Tuning a nanobody against a helix and strand of an E. coli glycosyltransferase

A phenylalanine on one of the target's helices sat in the middle of this site, surrounded by side chains from the nanobody's framework and all three CDRs. The target was a glycosyltransferase from Escherichia coli, possibly just one domain of it. All structures here were modelled, and every effect on binding was a computed judgement of the interface, not a measurement.

Target sequence: MNDSSRSFSVLMSLYYKEDPVYLDSCFASLANQLLLPTEIVCVFDGPLNAELESVVFKWSEKLNITIVRLPVNVGLGNALNNGLAHCSFDIVARMDSDDICLPERFQKQIPLFLVIKTLYC

Starting nanobody: QVQLQESGGGSVQAGGSLKLSCAASGRDIDIEQMGWFRQAPGQDREFVATILESGTPFYADSVKGRFTISRDNAKNTGYLQMNSLKPEDTAVYYCAALSELPDDEFVLKQYWGQGTQVTVSS

Co-folded model of the target and the binder:
């Protein structure tokens, strides 16, 4: 459905202790959304292990993932601030690496943000 | 930007072998990961294998033990040795690479080749 006016970014951060099984499930839930994210900005908050990197590579086929790789761990807040600067759209949905989204999450949420943004602009 | 060119596809009989190559070219390229996906007619594209810059490989269960991924970092080229081929391996094989953007070394993007056909006949 929906043209470029419903474009939005998903912003998330990973660090080396993330569980690759949970990350795989998180990406699977994003790929199963009725309204797909236009992009995912995925911050590598310091070096990751090889298994985590392979999961991100695998899901880059179905999801438009942009990786922001930080050379050292700077913590969640700073990592997300770095990632935010690389988001291409005004609407940004934050997602933890172990979140599982129901298929209708963005279909329901994104139109609400577009209405609010229009009222303030 | 990074350009990827696959080669080495073709037709073989079941039990045969093929070796695919993926040459990356571009200005100031730094390939963090290279890998292969495949798409059979009427199917979704599926992950086959990836290899990190360190040389650590990962494989889909369906090809583990039969396929070997490798890379030559000096040539920016990845390879997929496919042994004991089955008719089910028939697909278009796509190379993918994760590389730094030219003007922002902190940002990585995934790039895709055009695909090379592999056909395995009974």
């Amino acid at each position: 459905m929906n043209d470029s006016s419903r474009s939005f970014s998903v912003l998330m951060s990973l660090y080396y202790k993330e569980d690759p099984v949970y990350l795989d499930s998180c990406f699977a839930s994003l790929a199963n959304q009725l309204l797909l994210p236009t992009e995912i900005v995925c911050v590598f908050d310091g070096p990751l292990n090889a298994e985590l990197e392979s999961v991100v590579f695998k899901w880059s086929e179905k999801l438009n993932i942009t990786i922001v790789r930080l050379p050292v761990n700077v913590g969640l807040g700073n990592a997300l601030n770095n990632g935010l600067a690389h988001c291409s759209f005004d609407i940004v949905a934050r997602m933890d690496s172990d979140d599982i989204c129901l298929p209708e999450r963005f279909q329901k949420q994104i139109p609400l943000f577009l209405v609010i943004k229009t009222l303030y602009c | 930007q990074v350009q990827l060119q696959e080669s080495g596809g073709g037709s073989v009989q079941a039990g045969g072998s093929l070796k695919l190559s993926c040459a990356a070219s571009g200005r100031d390229i730094d390939i963090e990961q290279m890998g292969w996906f495949r798409q059979a007619p009427g199917q979704d594209r599926e992950f086959v294998a990836t290899i990190l810059e360190s040389g650590t490989p990962f494989y889909a269960d369906s090809v583990k033990g039969r396929f070997t991924i490798s890379r030559d970092n000096a040539k920016n080229t990845g390879y997929l040795q496919m042994n004991s081929l089955k008719p089910e391996d028939t697909a278009v094989y796509y190379c993918a690479a994760l590389s730094e953007l030219p003007d922002d070394e902190f940002v990585l993007k995934q790039y895709w080749g055009q695909g090379t056909q592999v056909t395995v006949s009974s």

Numbering runs sequentially along each chain, with no antibody scheme. The phenylalanine was target F57, and its helix also presented A50, E53, S54, S60 and E61. Beside it lay a target strand, where CDR3 made backbone hydrogen bonds with I67 and R69. Each variant was compared with the parent sequence, meaning the best design up to that point, and all substitutions were in the nanobody.

The first variant, K109R in CDR3, gave a large predicted loss. Lysine had rested against target T66 and hydrogen bonded to it, and arginine did the same, so the contacts did not explain the drop.

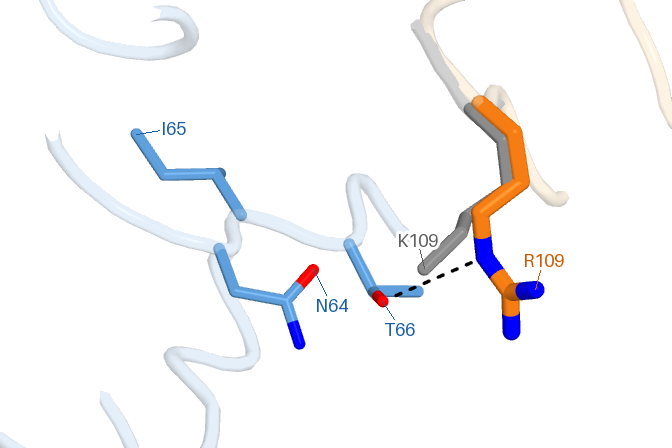
K109R near target N64, I65 and T66, with the old side chain in gray, the new one in orange and target residues in blue. Each close-up shows one of several predicted models, with close polar atoms joined by dashes; the text follows the consensus of the predictions, so the two can differ.

G35N+V107Y was expected to hurt badly, and the complex could not be modelled with confidence. Nanobody G35 in CDR1 had only grazed target F57, while V107 in CDR3 had leaned on target H86. Both replacements added bulk, so crowding at either spot was plausible.

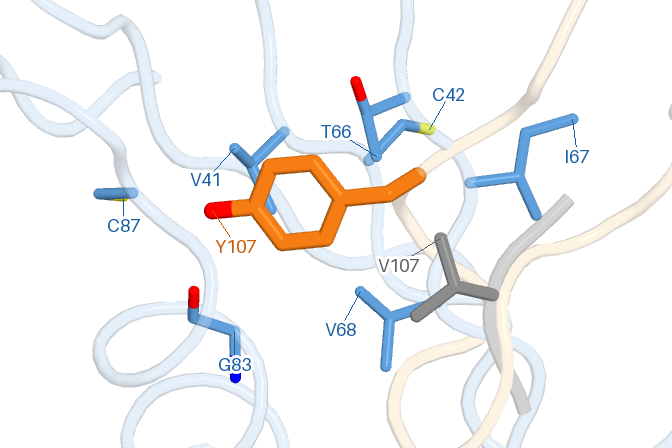
V107Y laid onto the parent's pose, near target T66, I67, V68 and C87.

E32Y+Q33G+F58V also came out as a large predicted loss, with no reliable placement. In the parent, E32 had touched target R69, Q33 had met target F57 and hydrogen bonded to the backbone of target E53, and F58 had covered target A50, E51 and S54. Glycine cannot make that side-chain bond, but the blame could not be assigned to one substitution.

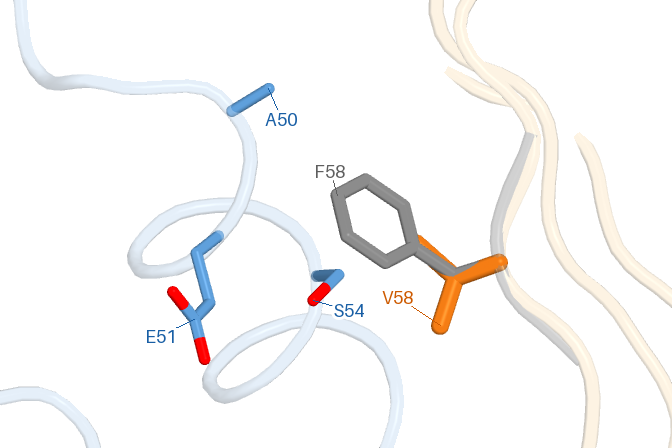
F58V laid onto the parent's pose, beside target A50, E51 and S54.

For T56Q in CDR2, the predicted loss was large. Glutamine still touched target A50, as threonine had, but nanobody L52 lost contact with target E53, and V107 with target H86. The longer side chain may have shifted how the nanobody sat.

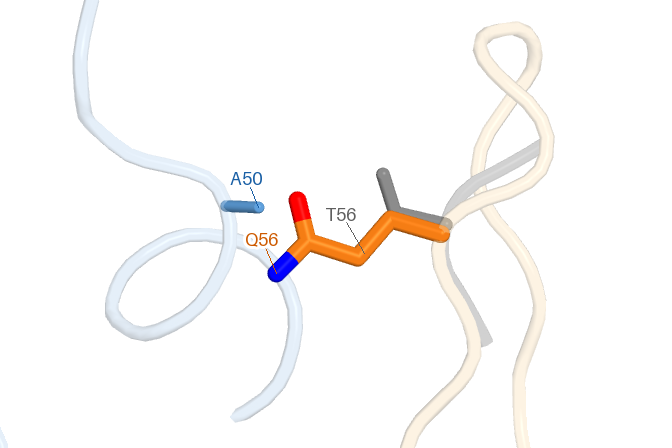
T56Q next to target A50.

Q33M+L98W was expected to hurt severely and left the binding mode uncertain. Methionine could not replace the glutamine's hydrogen bond to the target backbone. Tryptophan may also have been too big for the space that L98 of CDR3 occupied between target F57 and I67.

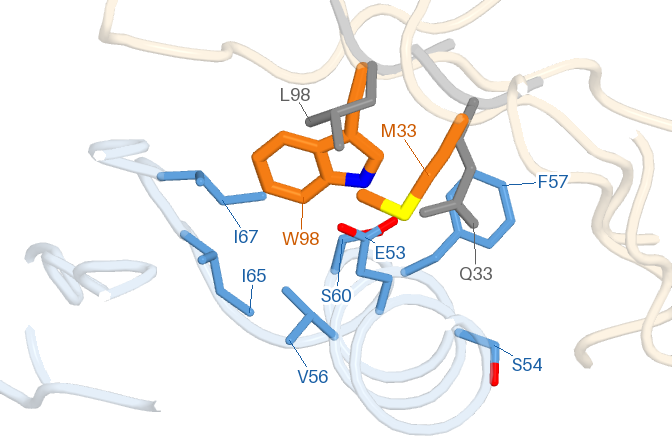
Q33M and L98W near target E53, F57, S60 and I67.

With F58K came a large predicted loss and no dependable model of the complex. The ring had lain over target A50, E51 and S54. Although a lysine might seem a good partner for that glutamate, the patch probably preferred a nonpolar cover.

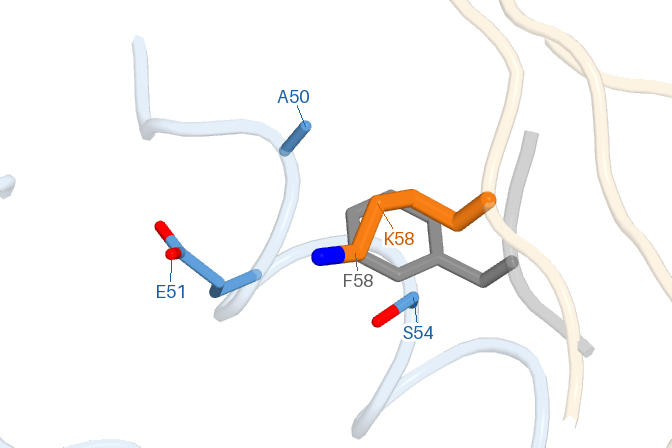
F58K beside target A50, E51 and S54.

L52I in CDR2 was expected to hurt a great deal, and its placement was unresolved. Leucine had sat against target A50 and E53. Isoleucine is the same size but branches nearer the backbone, so shape was a likelier problem than polarity.

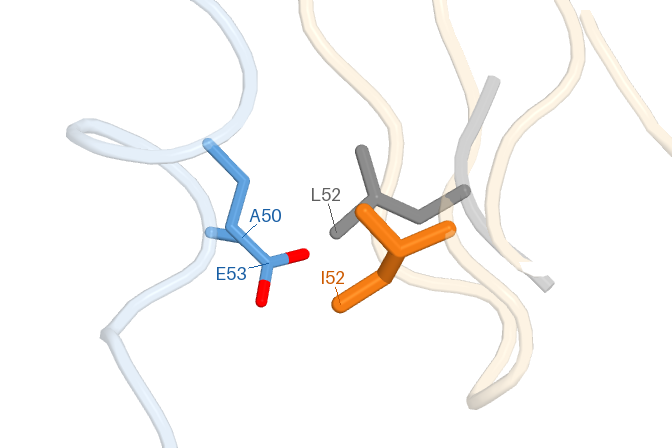
L52I near target A50 and E53.

M34F+Q110R produced a large predicted loss, again without a trustworthy complex. Nanobody M34 had hardly reached target F57, whereas Q110 had touched F57 and hydrogen bonded to target S60. A charge beside that ring could have been responsible, as could extra bulk at position 34, which usually faces the nanobody's core. None of the substitutions so far was kept.

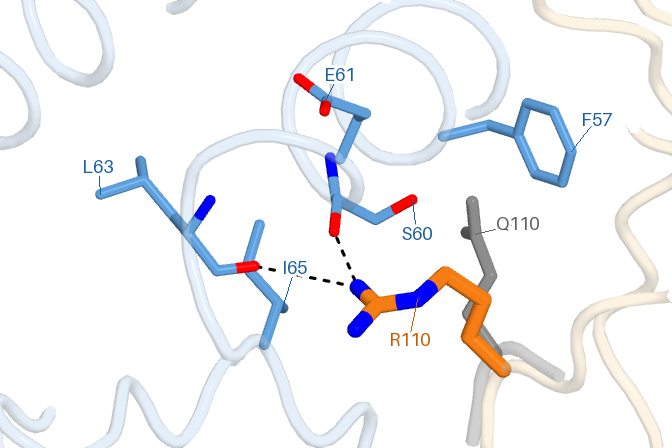
Q110R near target F57, S60, E61 and I65.

L98F+L108Y brought a predicted gain and became the parent sequence. F98 kept leucine's contacts with target F57 and I67 and also reached S60. Y108 held the backbone hydrogen bond to target I67 and stayed against R69, though it no longer nestled against I67. Nanobody A96 now touched target F57, while Q110 left that ring and E100 lost its salt bridge to target R69. Fuller aromatic packing may have outweighed those losses, but neither substitution was tested alone.

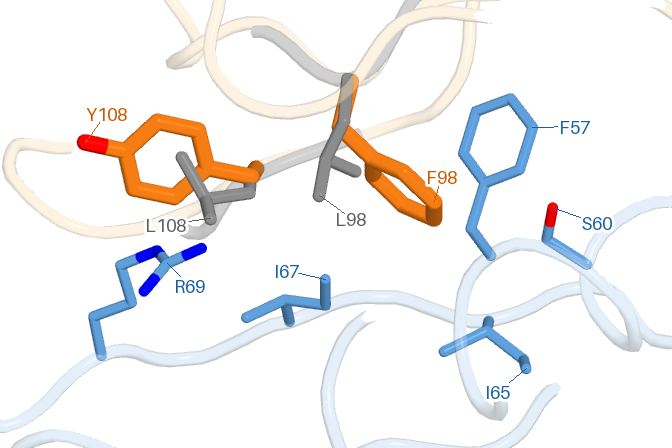
L98F and L108Y near target F57, S60, I67 and R69.

Q110F was expected to help and was carried forward. The glutamine's hydrogen bond to target S60 gave way to a ring lying against both S60 and F57. Nanobody F98 also reached target V56, while A96 lost touch with target F57. This single change suggested that nonpolar coverage was worth more here than the hydrogen bond.

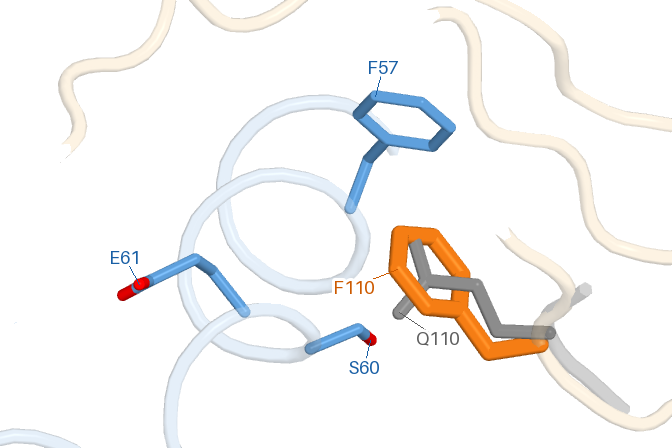
Q110F beside target F57, S60 and E61.

L52N+F58V+K109R gave a predicted gain, making it the new parent sequence. N52 hydrogen bonded to target E53, where leucine had only made packing contacts with it and A50. V58 touched target A50 and S54, whereas the ring in this parent had met E51 and S54. R109 kept the hydrogen bond to target T66 but no longer lay against it.

Nearby, nanobody Q33 switched its hydrogen bond from the side chain of target E53 to its backbone. The salt bridge to target R69 passed from nanobody E32 to the nanobody's own E53, leaving E32 near the like charge of target E53. Giving that target glutamate an amide partner may have helped, but the credit belonged to the set. Notably, K109R had been expected to hurt alone, and F58V in other company.

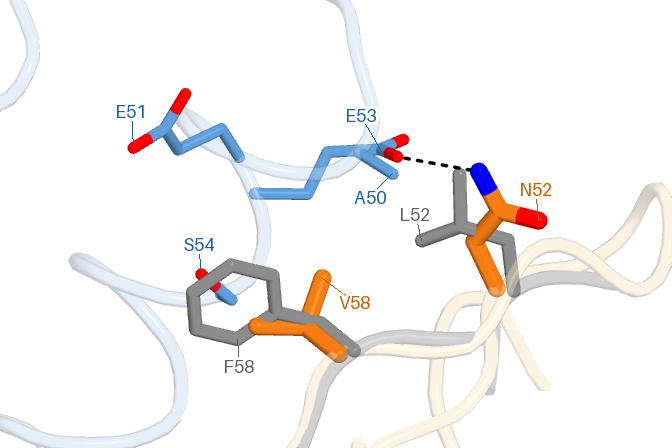
L52N and F58V near target A50, E51, E53 and S54.

F98W+R109Y was a large predicted loss, with no convincing docked arrangement. F98 had by now nestled among target V56, F57, S60, I65 and I67, and R109 had bonded to target T66. Both variants carrying W98 fared badly, which fitted a size limit, although each included another substitution.

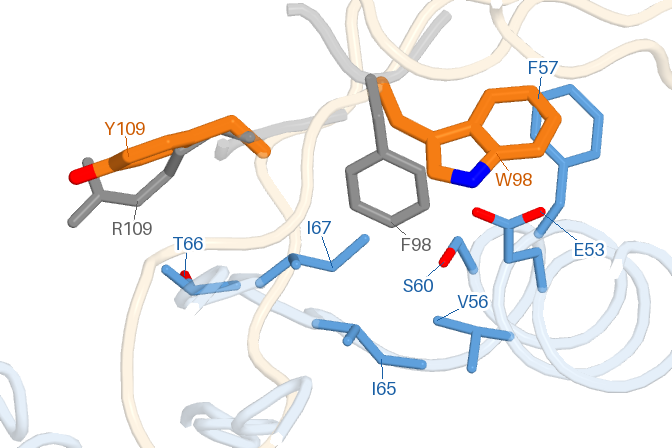
F98W and R109Y laid onto the parent's pose, near target F57, I65, T66 and I67.

E53D in the nanobody's CDR2 made no clear predicted difference and was not kept. Aspartate retained the salt bridge to target R69, suggesting that the arginine could accommodate either length of acid.

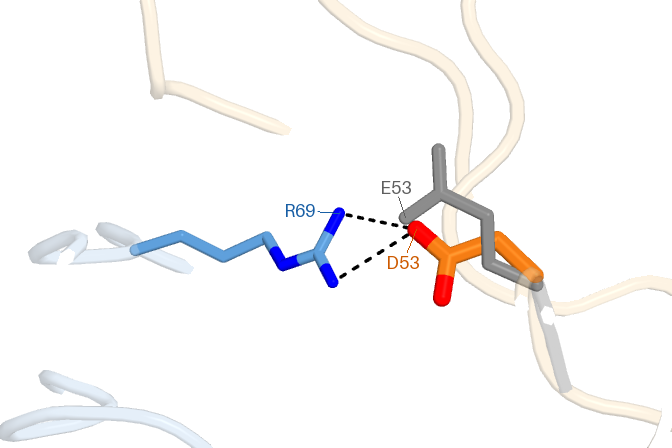
Nanobody E53D beside target R69.

G35F was expected to hurt heavily, and the nanobody could no longer be placed reliably. Glycine had just brushed target F57. Together with the earlier variant containing G35N, this suggested that the absent side chain left room for the target's ring.

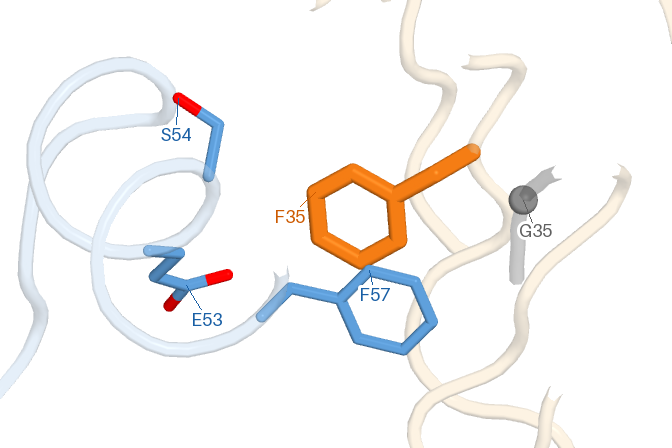
G35F near target E53, S54 and F57.

I31V in CDR1 left predicted binding about the same, and the parent stayed. Neither side chain made steady contact with the target, so trimming a methyl group had little to act on.

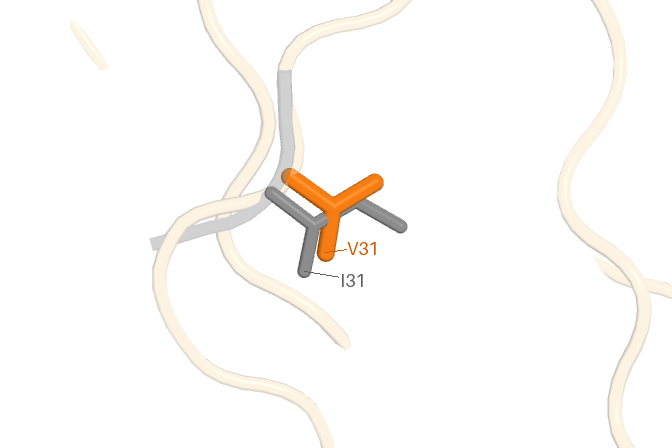
I31V, with no target residue close enough to be drawn.

V58L was predicted to be about neutral and was not adopted. Leucine covered target A50 and S54 just as valine had, and nanobody R109 settled back against target T66. The patch seemed to accept either aliphatic side chain.

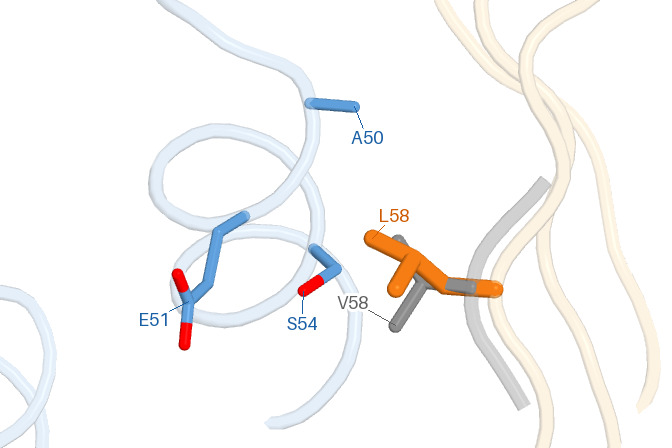
V58L beside target A50, E51 and S54.

F98H+F110K gave a predicted loss and was dropped. H98 stayed against target V56, F57 and I67 and hydrogen bonded to S60, but lost I65. K110 still touched target F57 and S60, adding hydrogen bonds to S60 and the F57 backbone. Nanobody A96 regained target F57 and R109 lay against target T66, while Q33 lost its bond to the target backbone. The new hydrogen bonds probably did not repay the cost of taking polar groups out of water and into a greasy patch.

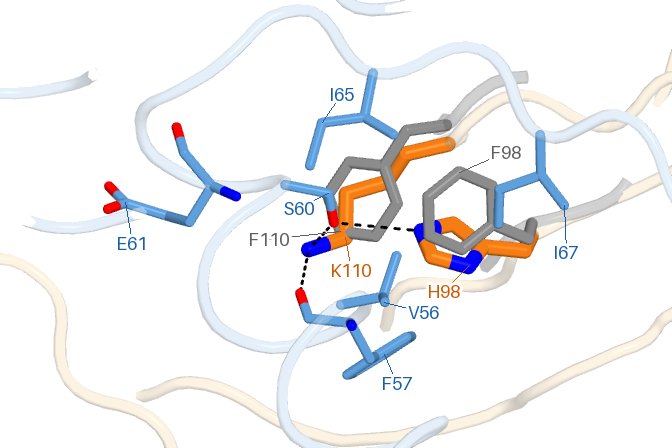
F98H and F110K among target V56, F57, S60, I65 and I67.

The best design overall carried L52N+F58V+L98F+L108Y+K109R+Q110F. It showed a large predicted gain over the start, and its interface was modelled with confidence.

Final nanobody: QVQLQESGGGSVQAGGSLKLSCAASGRDIDIEQMGWFRQAPGQDREFVATINESGTPVYADSVKGRFTISRDNAKNTGYLQMNSLKPEDTAVYYCAAFSELPDDEFVYRFYWGQGTQVTVSS

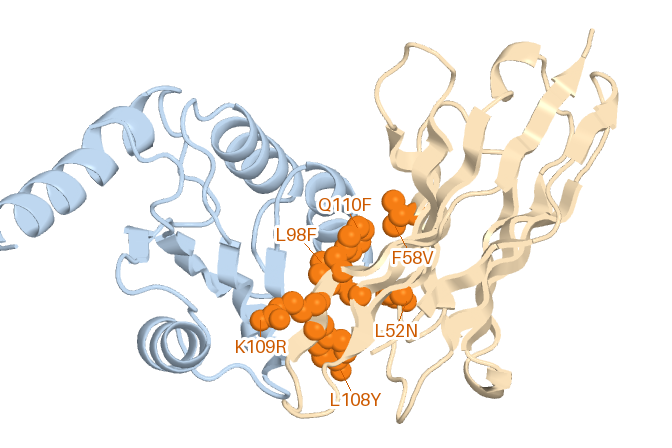
The whole final complex, with the target in pale blue, the nanobody in pale orange and the side chains that differ from the start as orange spheres.

Above all, the predictions favored nonpolar coverage of target F57 and the patch it formed with V56, S60, I65 and I67. That meant phenylalanines at nanobody positions 98 and 110, with glycine left at 35. Framework F37 and F47, never varied, completed the surround. Along the strand, nanobody F106 and Y108 made backbone hydrogen bonds to target R69 and I67, the tyrosine also bonded to R69, and R109 bonded to target T66.

Elsewhere, the favored design offered target E53 amide partners at nanobody positions 33 and 52, and target R69 an acid of either length at nanobody position 53. Over target A50 and S54, it used threonine at nanobody position 56 and valine at 58, where leucine did about as well. The predictions argued against bulk at nanobody position 35, isoleucine at 52, glutamine at 56 and lysine at 58. From combined variants only, they also disfavored tryptophan or histidine at 98 and a positive charge at 110.